The surface of this SnoaL-like domain-containing protein from Gammaproteobacteria mixes acidic and basic side chains with scattered nonpolar ones. A binder must cover the nonpolar groups while supplying partners for the charges it shields from water. An antibody Fv was edited against this surface, each mutant being made from, and compared with, the parent sequence, meaning the best design so far. All structures and binding outcomes were computed predictions, and none was measured experimentally.

Target: MQNIKQTVIAALKTLITDPLHEESKIAVFFSADYQQRVDGKLLDYNGFIRHMETLKLYTKRMSISLKSIVAENDTVFTHHSVNVEKKQGEKSEFEVFARFTVSSGKIIRCEELTRMINGLPGDSDLGSRR

Starting Fv: VH: EVQLVQSGAEVKKPGESLKISCKGSGYTFTNYLMGWVRQMPGKGLEWMGIILPEESASRYSPSFQGQVTISADKSITTAYLQWSSLKASDTAMYYCARVPYSYTDEEELLWGQGTLVTVSS VL: DIVMTQTPLSSPVTLGQPASISCRSSQSSGKGGSKLKLSWLQQRPGQPPRLLIYETSKRASGVPDRFSGSGAGTDFTLKISRVEAEDVGVYYCMQDVHLPFTFGGGTKVEIK

The two are predicted to dock like this:
Amino acid sequence: MQNIKQTVIAALKTLITDPLHEESKIAVFFSADYQQRVDGKLLDYNGFIRHMETLKLYTKRMSISLKSIVAENDTVFTHHSVNVEKKQGEKSEFEVFARFTVSSGKIIRCEELTRMINGLPGDSDLGSRR
Amino acid sequence: EVQLVQSGAEVKKPGESLKISCKGSGYTFTNYLMGWVRQMPGKGLEWMGIILPEESASRYSPSFQGQVTISADKSITTAYLQWSSLKASDTAMYYCARVPYSYTDEEELLWGQGTLVTVSS
Amino acid sequence: DIVMTQTPLSSPVTLGQPASISCRSSQSSGKGGSKLKLSWLQQRPGQPPRLLIYETSKRASGVPDRFSGSGAGTDFTLKISRVEAEDVGVYYCMQDVHLPFTFGGGTKVEIK
Repeated sequence: MQNIKQTVIAALKTLITDPLHEESKIAVFFSADYQQRVDGKLLDYNGFIRHMETLKLYTKRMSISLKSIVAENDTVFTHHSVNVEKKQGEKSEFEVFARFTVSSGKIIRCEELTRMINGLPGDSDLGSRR
Repeated sequence: EVQLVQSGAEVKKPGESLKISCKGSGYTFTNYLMGWVRQMPGKGLEWMGIILPEESASRYSPSFQGQVTISADKSITTAYLQWSSLKASDTAMYYCARVPYSYTDEEELLWGQGTLVTVSS
Repeated sequence: DIVMTQTPLSSPVTLGQPASISCRSSQSSGKGGSKLKLSWLQQRPGQPPRLLIYETSKRASGVPDRFSGSGAGTDFTLKISRVEAEDVGVYYCMQDVHLPFTFGGGTKVEIK
């Protein structure tokens, strides 16, 4: 039985909680045709991989708290929070609303709005930083 | 206008320290990677490393790891390349380059004018 | 590291004639399928490098349409449809998809 909610849950755990950047693990859940829009900023798959690699260079750990998840047809909506601790010790928390599109068992699109709940003002763009 | 302006040419002796700079202006400095590139006399281009200025997170090409230090001061939008002890083989032209995460029509690779470093007795 | 191999090393060309430069990479993608896309740089004598082509085939701002890029996988080509005197210089391919970034060895274009 295929469950697109489980695909998105596993993808988010892989992206957020794995302390090492491993492109092969991301590719299990994300299509090479993937595109994302985070707070209006567009990235393709190569850009997304670069963003995640760069983020993992300076973060010590991240965690996710899933508040709600619903699915309809090929679409999954999440409401979740992300906690970020940088290697230098700074901490931030973000509230996230995201829409995922799943095709053939992989995420092909994500549209996301984020808001920093707690953290330094300069970190408000961590999820979309270019 | 978007610009990368590097510090002026340097003439040094082996064993001396040196720090050269690259000042970015006309864009949000912390939104881009900054790279350093070496060009030895008569030779091609070599990536030395990159830095994400917002986090002072740098990554070096293997042959340059431990040979130089890449740093940035985001308060004055400036990236640095520095040597603790220069060698004659460090004689080269050094370029900074602004690297976008994802290319767009507005966010292209941009180059500084270069800094010539000459190391001789 | 991804090795970029350029050919030819030197390309003497009659003014007004086409030139073609090849770049071959040692791999076509990252472990998760992030595909290699190339940039082409021009370095005129005494000048810093200048971006000509990015993402394999897109011309940078202010680059004349006589320059075109193509390729996929491991094989990439820069073409100059009609070489002009100002095109003299060294051309480099570069990949900036996978760290560390790497350059080809360069191709010198000159008027014969």

Binder residues are marked VH or VL and numbered sequentially along each chain; unmarked residues belong to the target. In the starting model, VH lay against Y58, R129 and R130, VL reached E23 and D44 to N46, and both met R50 and E53.

## Mutant 1: CDR-L3

VL D96G, VL H98W and VL L99I were together predicted to weaken binding. In the parent sequence, VL D96 made a backbone hydrogen bond with R50, VL H98 grazed E23 and VL L99 rested against E53. The mutant could not be placed reliably, so the cause remained unclear.

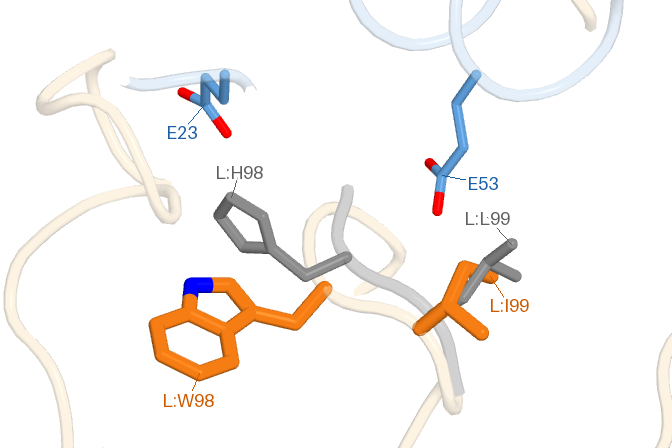
VL L99I and VL H98W overlaid on the parent pose near E23 and E53, with old side chains gray, new ones orange and target residues blue. Only one of the repeated predictions is pictured each time, with dashes for its possible hydrogen bonds; only those that persist from model to model count as bonds in the text.

## Mutant 2: CDR-H3 and CDR-L3

VH E107Y with VL F101Y left the ranking about level. VH Y107 gave up the salt bridge to R130, and VL Y101 only brushed R50, where phenylalanine had packed. A new salt bridge from VH D105 to R130 may have compensated. Neither edit was kept.

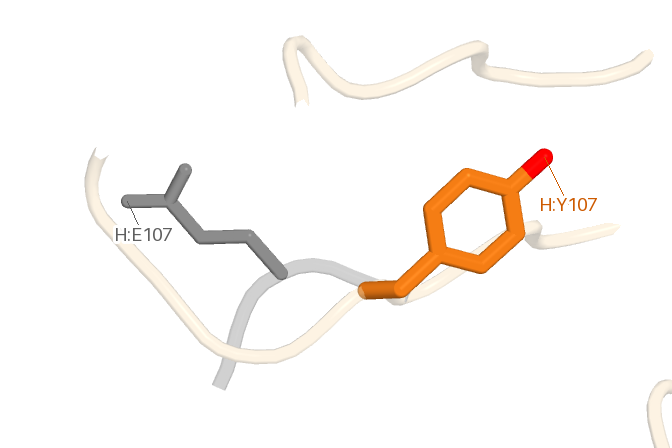
VH E107Y, with the parent binder overlaid on the mutant pose.

## Mutant 3: CDR-H2 and CDR-L1

VH E55Q, VL G32Y and VL S34M made little difference to predicted binding and were dropped. VL Y32 packed against E23, I26, I49 and E53, and VL M34 against Y45, N46 and I49, but both positions lost their hydrogen bonds to E23. VH Q55 exchanged salt bridges with K86 and R129 for a hydrogen bond to K86. Added packing apparently balanced lost polar pairing.

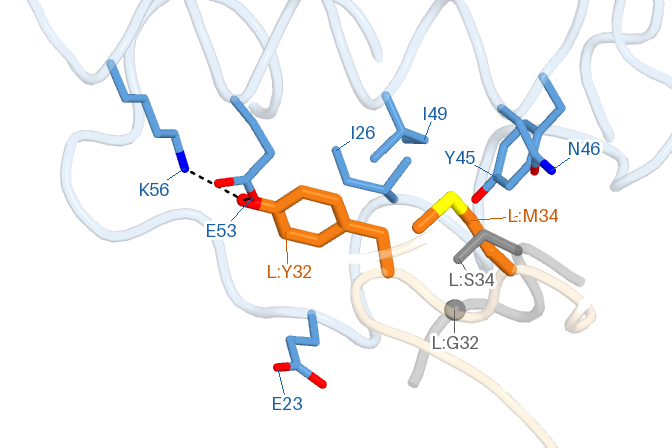
VL G32Y and VL S34M with E23, I26, Y45, N46, I49 and E53.

## Mutant 4: CDR-H2, CDR-H3 and CDR-L3

The mutant carrying VH E55D, VH P100L and VL L99I ranked lower and had no dependable pose. VH E55 had bridged K86 and R129, which a shorter aspartate might struggle to do. The edits at VH P100, beside R50, and VL L99, against E53, could equally have been responsible.

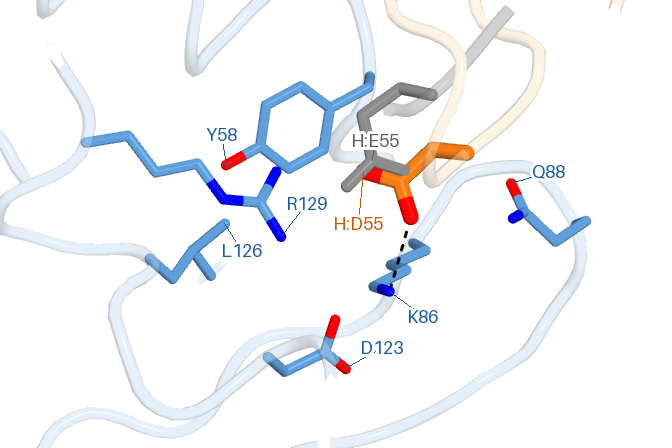
VH E55D with Y58, K86, D123 and R129.

## Mutant 5: CDR-H1 and CDR-L1

With VH N31S, VL S34A and VL K37R, the ranking was essentially unchanged, and the parent sequence stayed. VL A34 lost the hydrogen bonds to E23, VL R37 lay against N46 instead of pairing with D44, and VH S31 remained marginal. A new backbone hydrogen bond between VL L99 and E53 may have offset the losses.

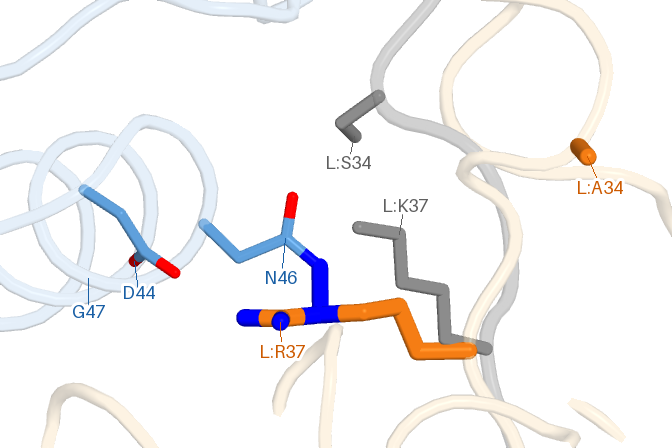
VL S34A and VL K37R near D44, N46 and G47, with the parent binder overlaid on the mutant pose.

## Mutant 6: CDR-L1

VL K31N alone was predicted to be neutral and was not retained. Lysine and asparagine both only skimmed E23 and S24, suggesting that this positive charge contributed little despite the nearby acid.

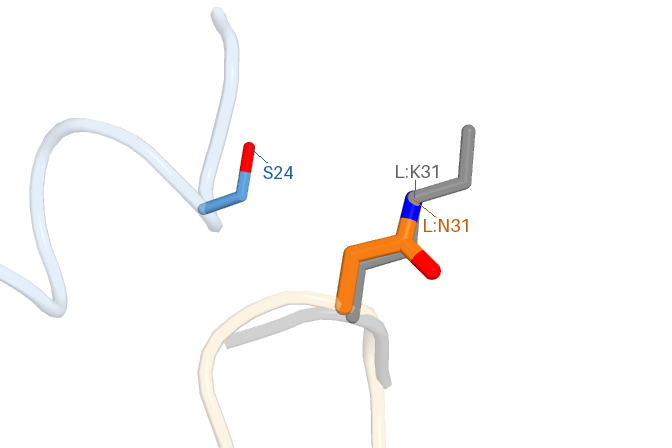
VL K31N beside S24.

## Mutant 7: CDR-H3, CDR-L1 and CDR-L3

Combining VH Y101L, VL S34A and VL D96E was predicted to weaken binding and left the pose uncertain. VH Y101 had lain against R50, R129 and R130, and leucine lacks the aromatic face that suits arginine. The hydrogen bonds of VL S34 with E23 and VL D96 with R50 were also at stake, although VL S34A had been tolerated in mutant 5.

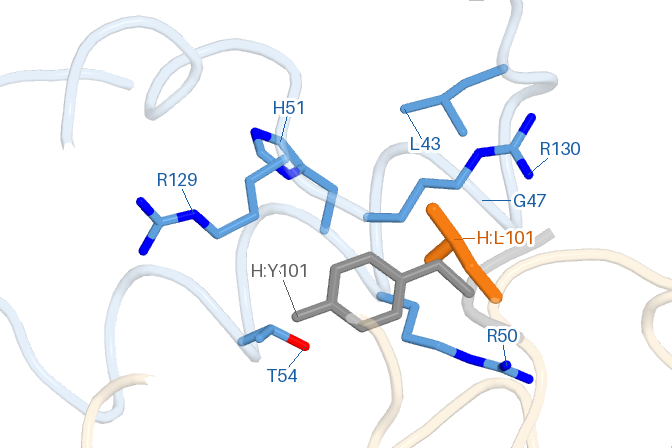
VH Y101L among L43, R50, H51, R129 and R130.

## Mutant 8: CDR-H1, CDR-H3 and CDR-L1

The combination of VH T28N, VH Y101R and VL K31H ranked far lower. No reliable complex emerged. Of the replaced residues, only VH Y101 had made substantial contact, so repulsion between the new arginine and R50, R129 and R130 was a plausible, unisolated cause.

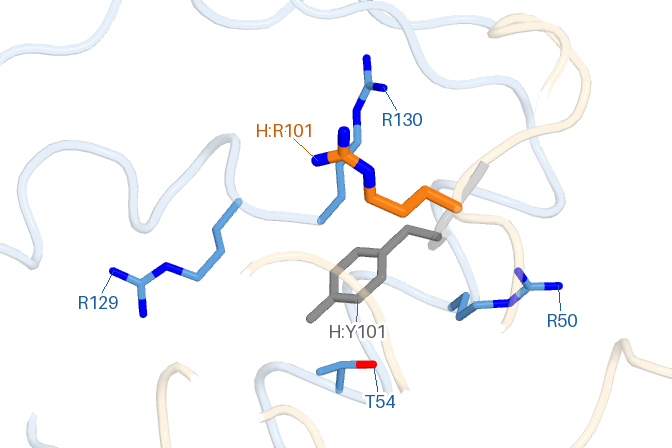
VH Y101R with R50, T54, R129 and R130.

## Mutant 9: CDR-H1, CDR-H3 and CDR-L1

VH M34I, VH E107G and VL L36I were predicted to weaken binding greatly, with no settled pose. Glycine removed the VH E107 salt bridge to R130, but mutant 2 had lost that bridge without penalty. VH M34 and VL L36 had no consistent target contact, so altered loop support or flexibility may have mattered more.

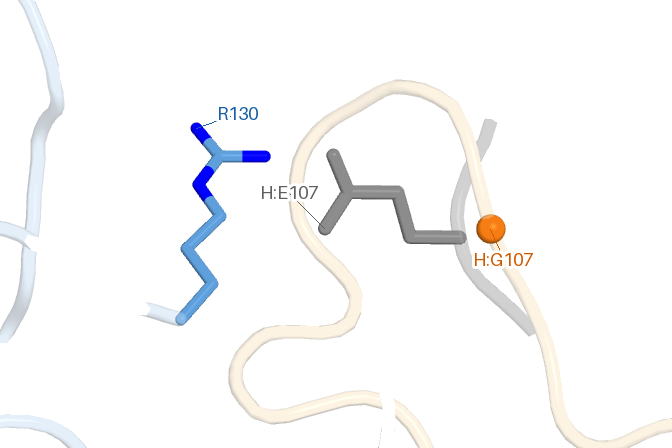
VH E107G overlaid on the parent pose beside R130.

## Mutant 10: CDR-H2 and CDR-L1

VH E54R, VL G33N and VL K37R were predicted to strengthen binding and entered the parent sequence. Where glycine had made only glancing contact, VL N33 packed against A32 and Y45 and hydrogen bonded to Y45. VH R54 lay clear of the target, ending both a salt bridge to R129 and a like-charge approach to D123. VL R37 lost the D44 salt bridge and sat near the positive R50.

Elsewhere, VL H98 gained hydrogen bonds to E23 and E53, and VL L99 a backbone one to E53. The new polar contacts may have outweighed the losses, but no single edit could be credited.

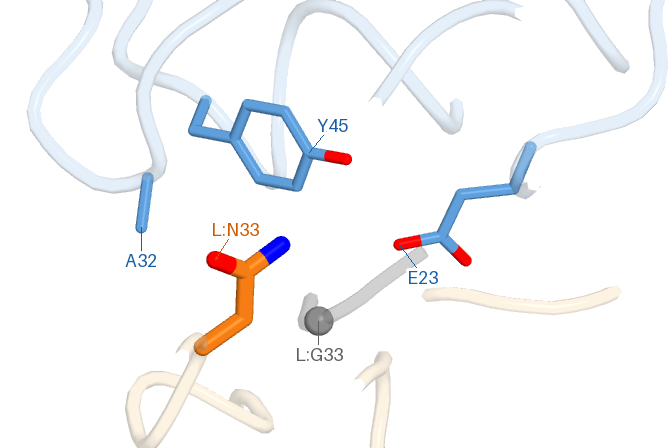
VL G33N with E23, A32 and Y45.

## Mutant 11: CDR-H3 and CDR-L3

Adding VH T104S and VL V97T gave a mutant that ranked higher and became the parent sequence. VL V97 had packed against N46, whereas VL T97 made a backbone hydrogen bond with R50. Neither residue at VH 104 held a target contact, yet nearby VH S102 gained hydrogen bonds to D44, and VH L33 met R50. The benefit seemed partly indirect and came despite losses that included a salt bridge between VL D96 and R50.

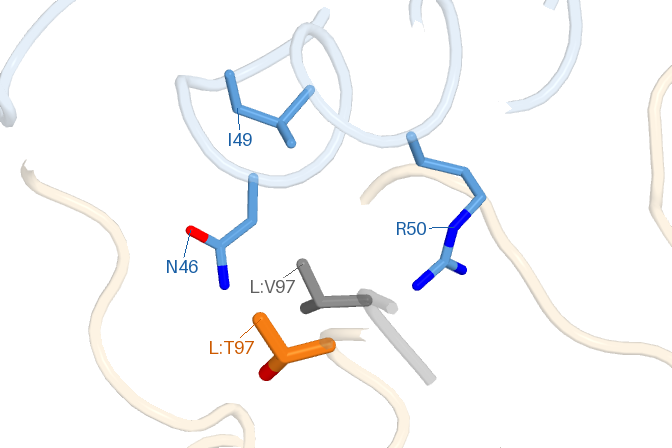
VL V97T with N46, I49 and R50.

## Mutant 12: CDR-H2, CDR-H3 and CDR-L1

VH L52D, VH Y101L and VL G30L sharply weakened predicted binding, and the binder could not be positioned with confidence. VH L52 had covered Y58, a poor setting for a carboxylate. VH Y101 had packed against L43, R50, H51 and R130 and hydrogen bonded to the R130 backbone, which a leucine side chain cannot do. Either change could have been costly; VL G30 had been out of contact.

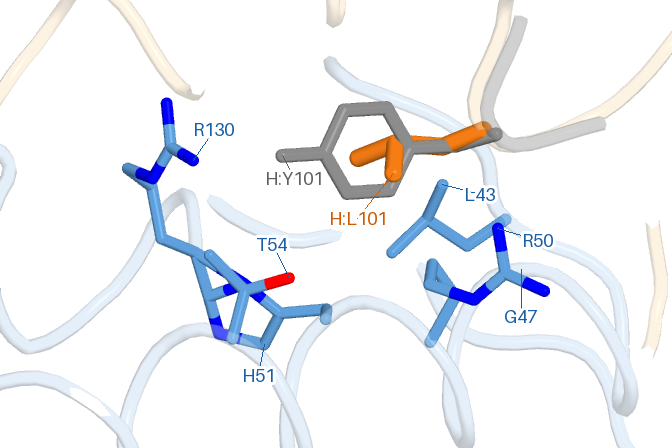
VH Y101L among L43, R50, H51, T54 and R130.

## Mutant 13: CDR-H2, CDR-L1 and CDR-L3

With VH L52W, VL S34I and VL T97N, the design ranked far lower and its pose was unresolved. Tryptophan may have crowded the space where VH L52 met Y58. Isoleucine lacked the hydroxyl that VL S34 had offered E23, and replacing VL T97 may have disturbed its backbone hydrogen bond with R50.

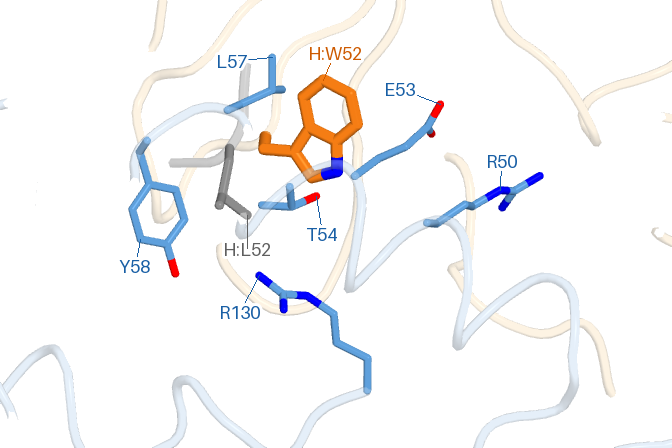
VH L52W with E53, T54, L57 and Y58.

## Mutant 14: CDR-H3, CDR-L1 and CDR-L3

VH Y101S, VL K31Y and VL F101Q were predicted to strengthen binding and were carried forward. None of the new residues held a steady contact. The packing of VH Y101, VL F101 and VH L33 against R50 disappeared, as did the bonds from VH S102 to D44, and the binder shifted on the target.

These losses did not explain the gain. Earlier mutants lacking VH Y101 had all ranked lower, so the tyrosine may have served the old pose, while this combination allowed another.

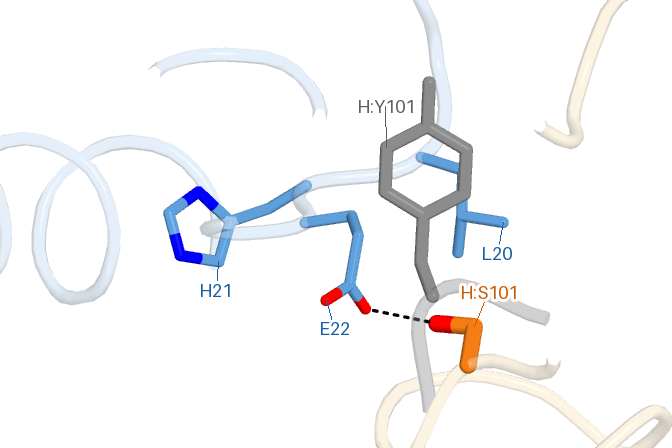
VH Y101S near L20, H21 and E22, with the parent binder overlaid on the mutant pose.

## Mutant 15: CDR-H3

The single edit VH E107R ranked higher and joined the parent sequence. Neither glutamate nor arginine engaged the target consistently, but the pose moved again and VH Y103 gained packing against E22. The charge reversal therefore seemed to act indirectly, perhaps through loop shape or longer-range attraction to the acidic patch around E22.

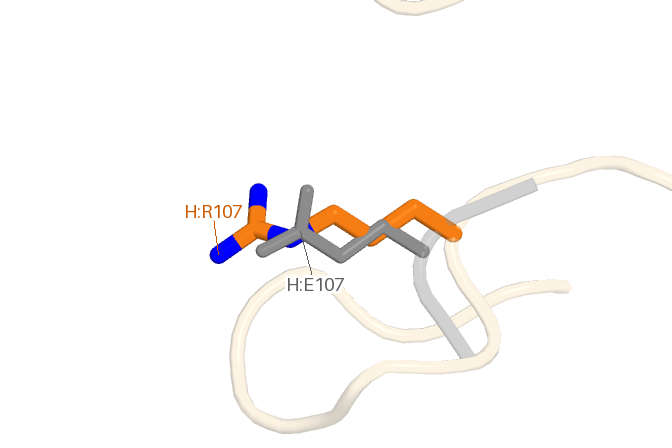
VH E107R, with no target residue near enough to draw.

## Mutant 16: CDR-H2, CDR-H3 and CDR-L3

VH S58T, VH S101P and VL T97V lowered the ranking. VH S101 had by now formed a hydrogen bond to E22, which proline could not donate. The mutant adopted a different pose, with VH P101 against R130 and VL V97 against I49, while VH 58 remained out of contact. The new packing apparently did not repay the loss of the previous arrangement.

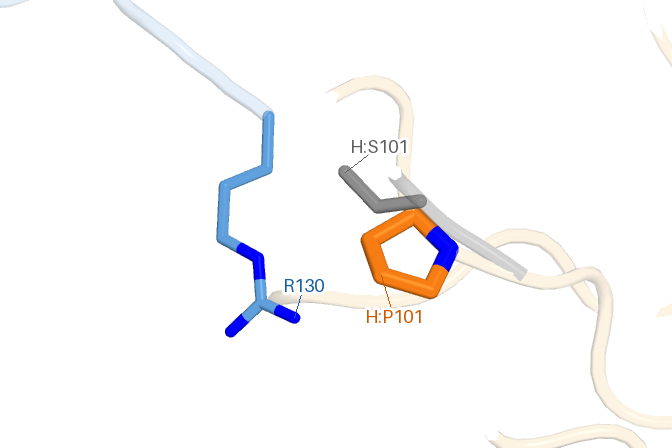
VH S101P near R130, with the parent binder overlaid on the mutant pose.

## Mutant 17: CDR-H2 and CDR-H3

VH R54K with VH Y103I was predicted to weaken binding severely. VH K54 kept the charge but lost the salt bridge to D18, only grazing T17 and D18. VH Y103 had packed against H21, E22 and E53 and hydrogen bonded to E53. Isoleucine contacted L20 and H21 and made a backbone hydrogen bond with E22, but no longer reached E53. Reach and hydrogen-bonding geometry probably mattered, although the two edits were not separated.

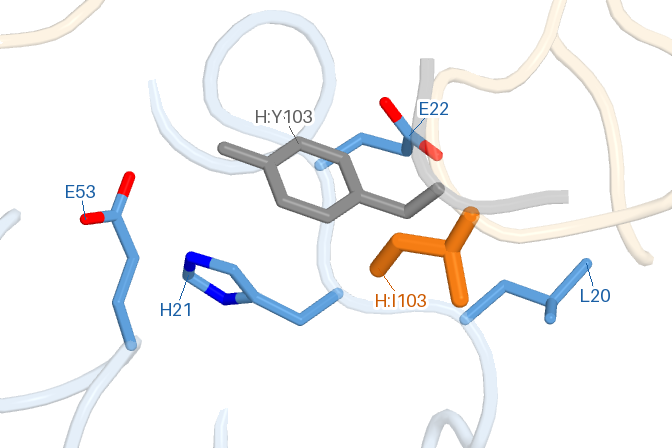
VH Y103I with L20, H21, E22 and E53.

## What the predictions favored

The best design was mutant 15, which ranked far higher than the start and had a confidently predicted interface. It carried VH E54R, VH Y101S, VH T104S, VH E107R, VL K31Y, VL G33N, VL K37R, VL V97T and VL F101Q.

Final Fv: VH: EVQLVQSGAEVKKPGESLKISCKGSGYTFTNYLMGWVRQMPGKGLEWMGIILPRESASRYSPSFQGQVTISADKSITTAYLQWSSLKASDTAMYYCARVPSSYSDERELLWGQGTLVTVSS VL: DIVMTQTPLSSPVTLGQPASISCRSSQSSGYGNSKLRLSWLQQRPGQPPRLLIYETSKRASGVPDRFSGSGAGTDFTLKISRVEAEDVGVYYCMQDTHLPQTFGGGTKVEIK

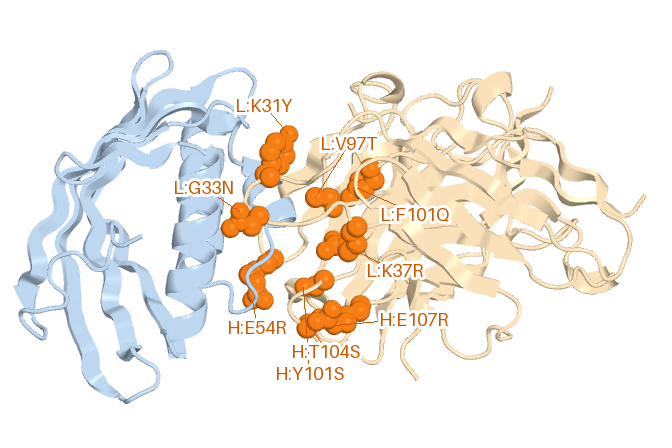
The final complex, with the target pale blue, the binder pale orange and side chains that differ from the start as orange spheres.

The predictions favored a binder centered on the loop and helix from D18 to F29, away from the initial contacts with R50 and R130. Acids there were best met by arginines and hydroxyl groups: VH R54 paired with D18, VL R37 and VH S101 with E22, and VL S34 with E23. VH 103 suited a tyrosine that covered H21 and E22 while bonding to E53, and the acidic VH E55 answered K13.

Nonpolar and aromatic side chains supplied the packing, with VH L52 and VH A57 on F29, VH Y32 on L20, VL L99 on A27 and V28, and VL Y31 on Y45. Arginine at VH 107 was the only individually demonstrated gain in rank, despite having no steady contact.

On the evidence of combined edits, the predictions disfavored shortening VH R54 and VH Y103 together, proline at VH 101 and, in the earlier pose, aspartate or tryptophan at VH 52. Such preferences depended on the pose: VH R54 and VL R37 found their acidic partners only after the binder had moved.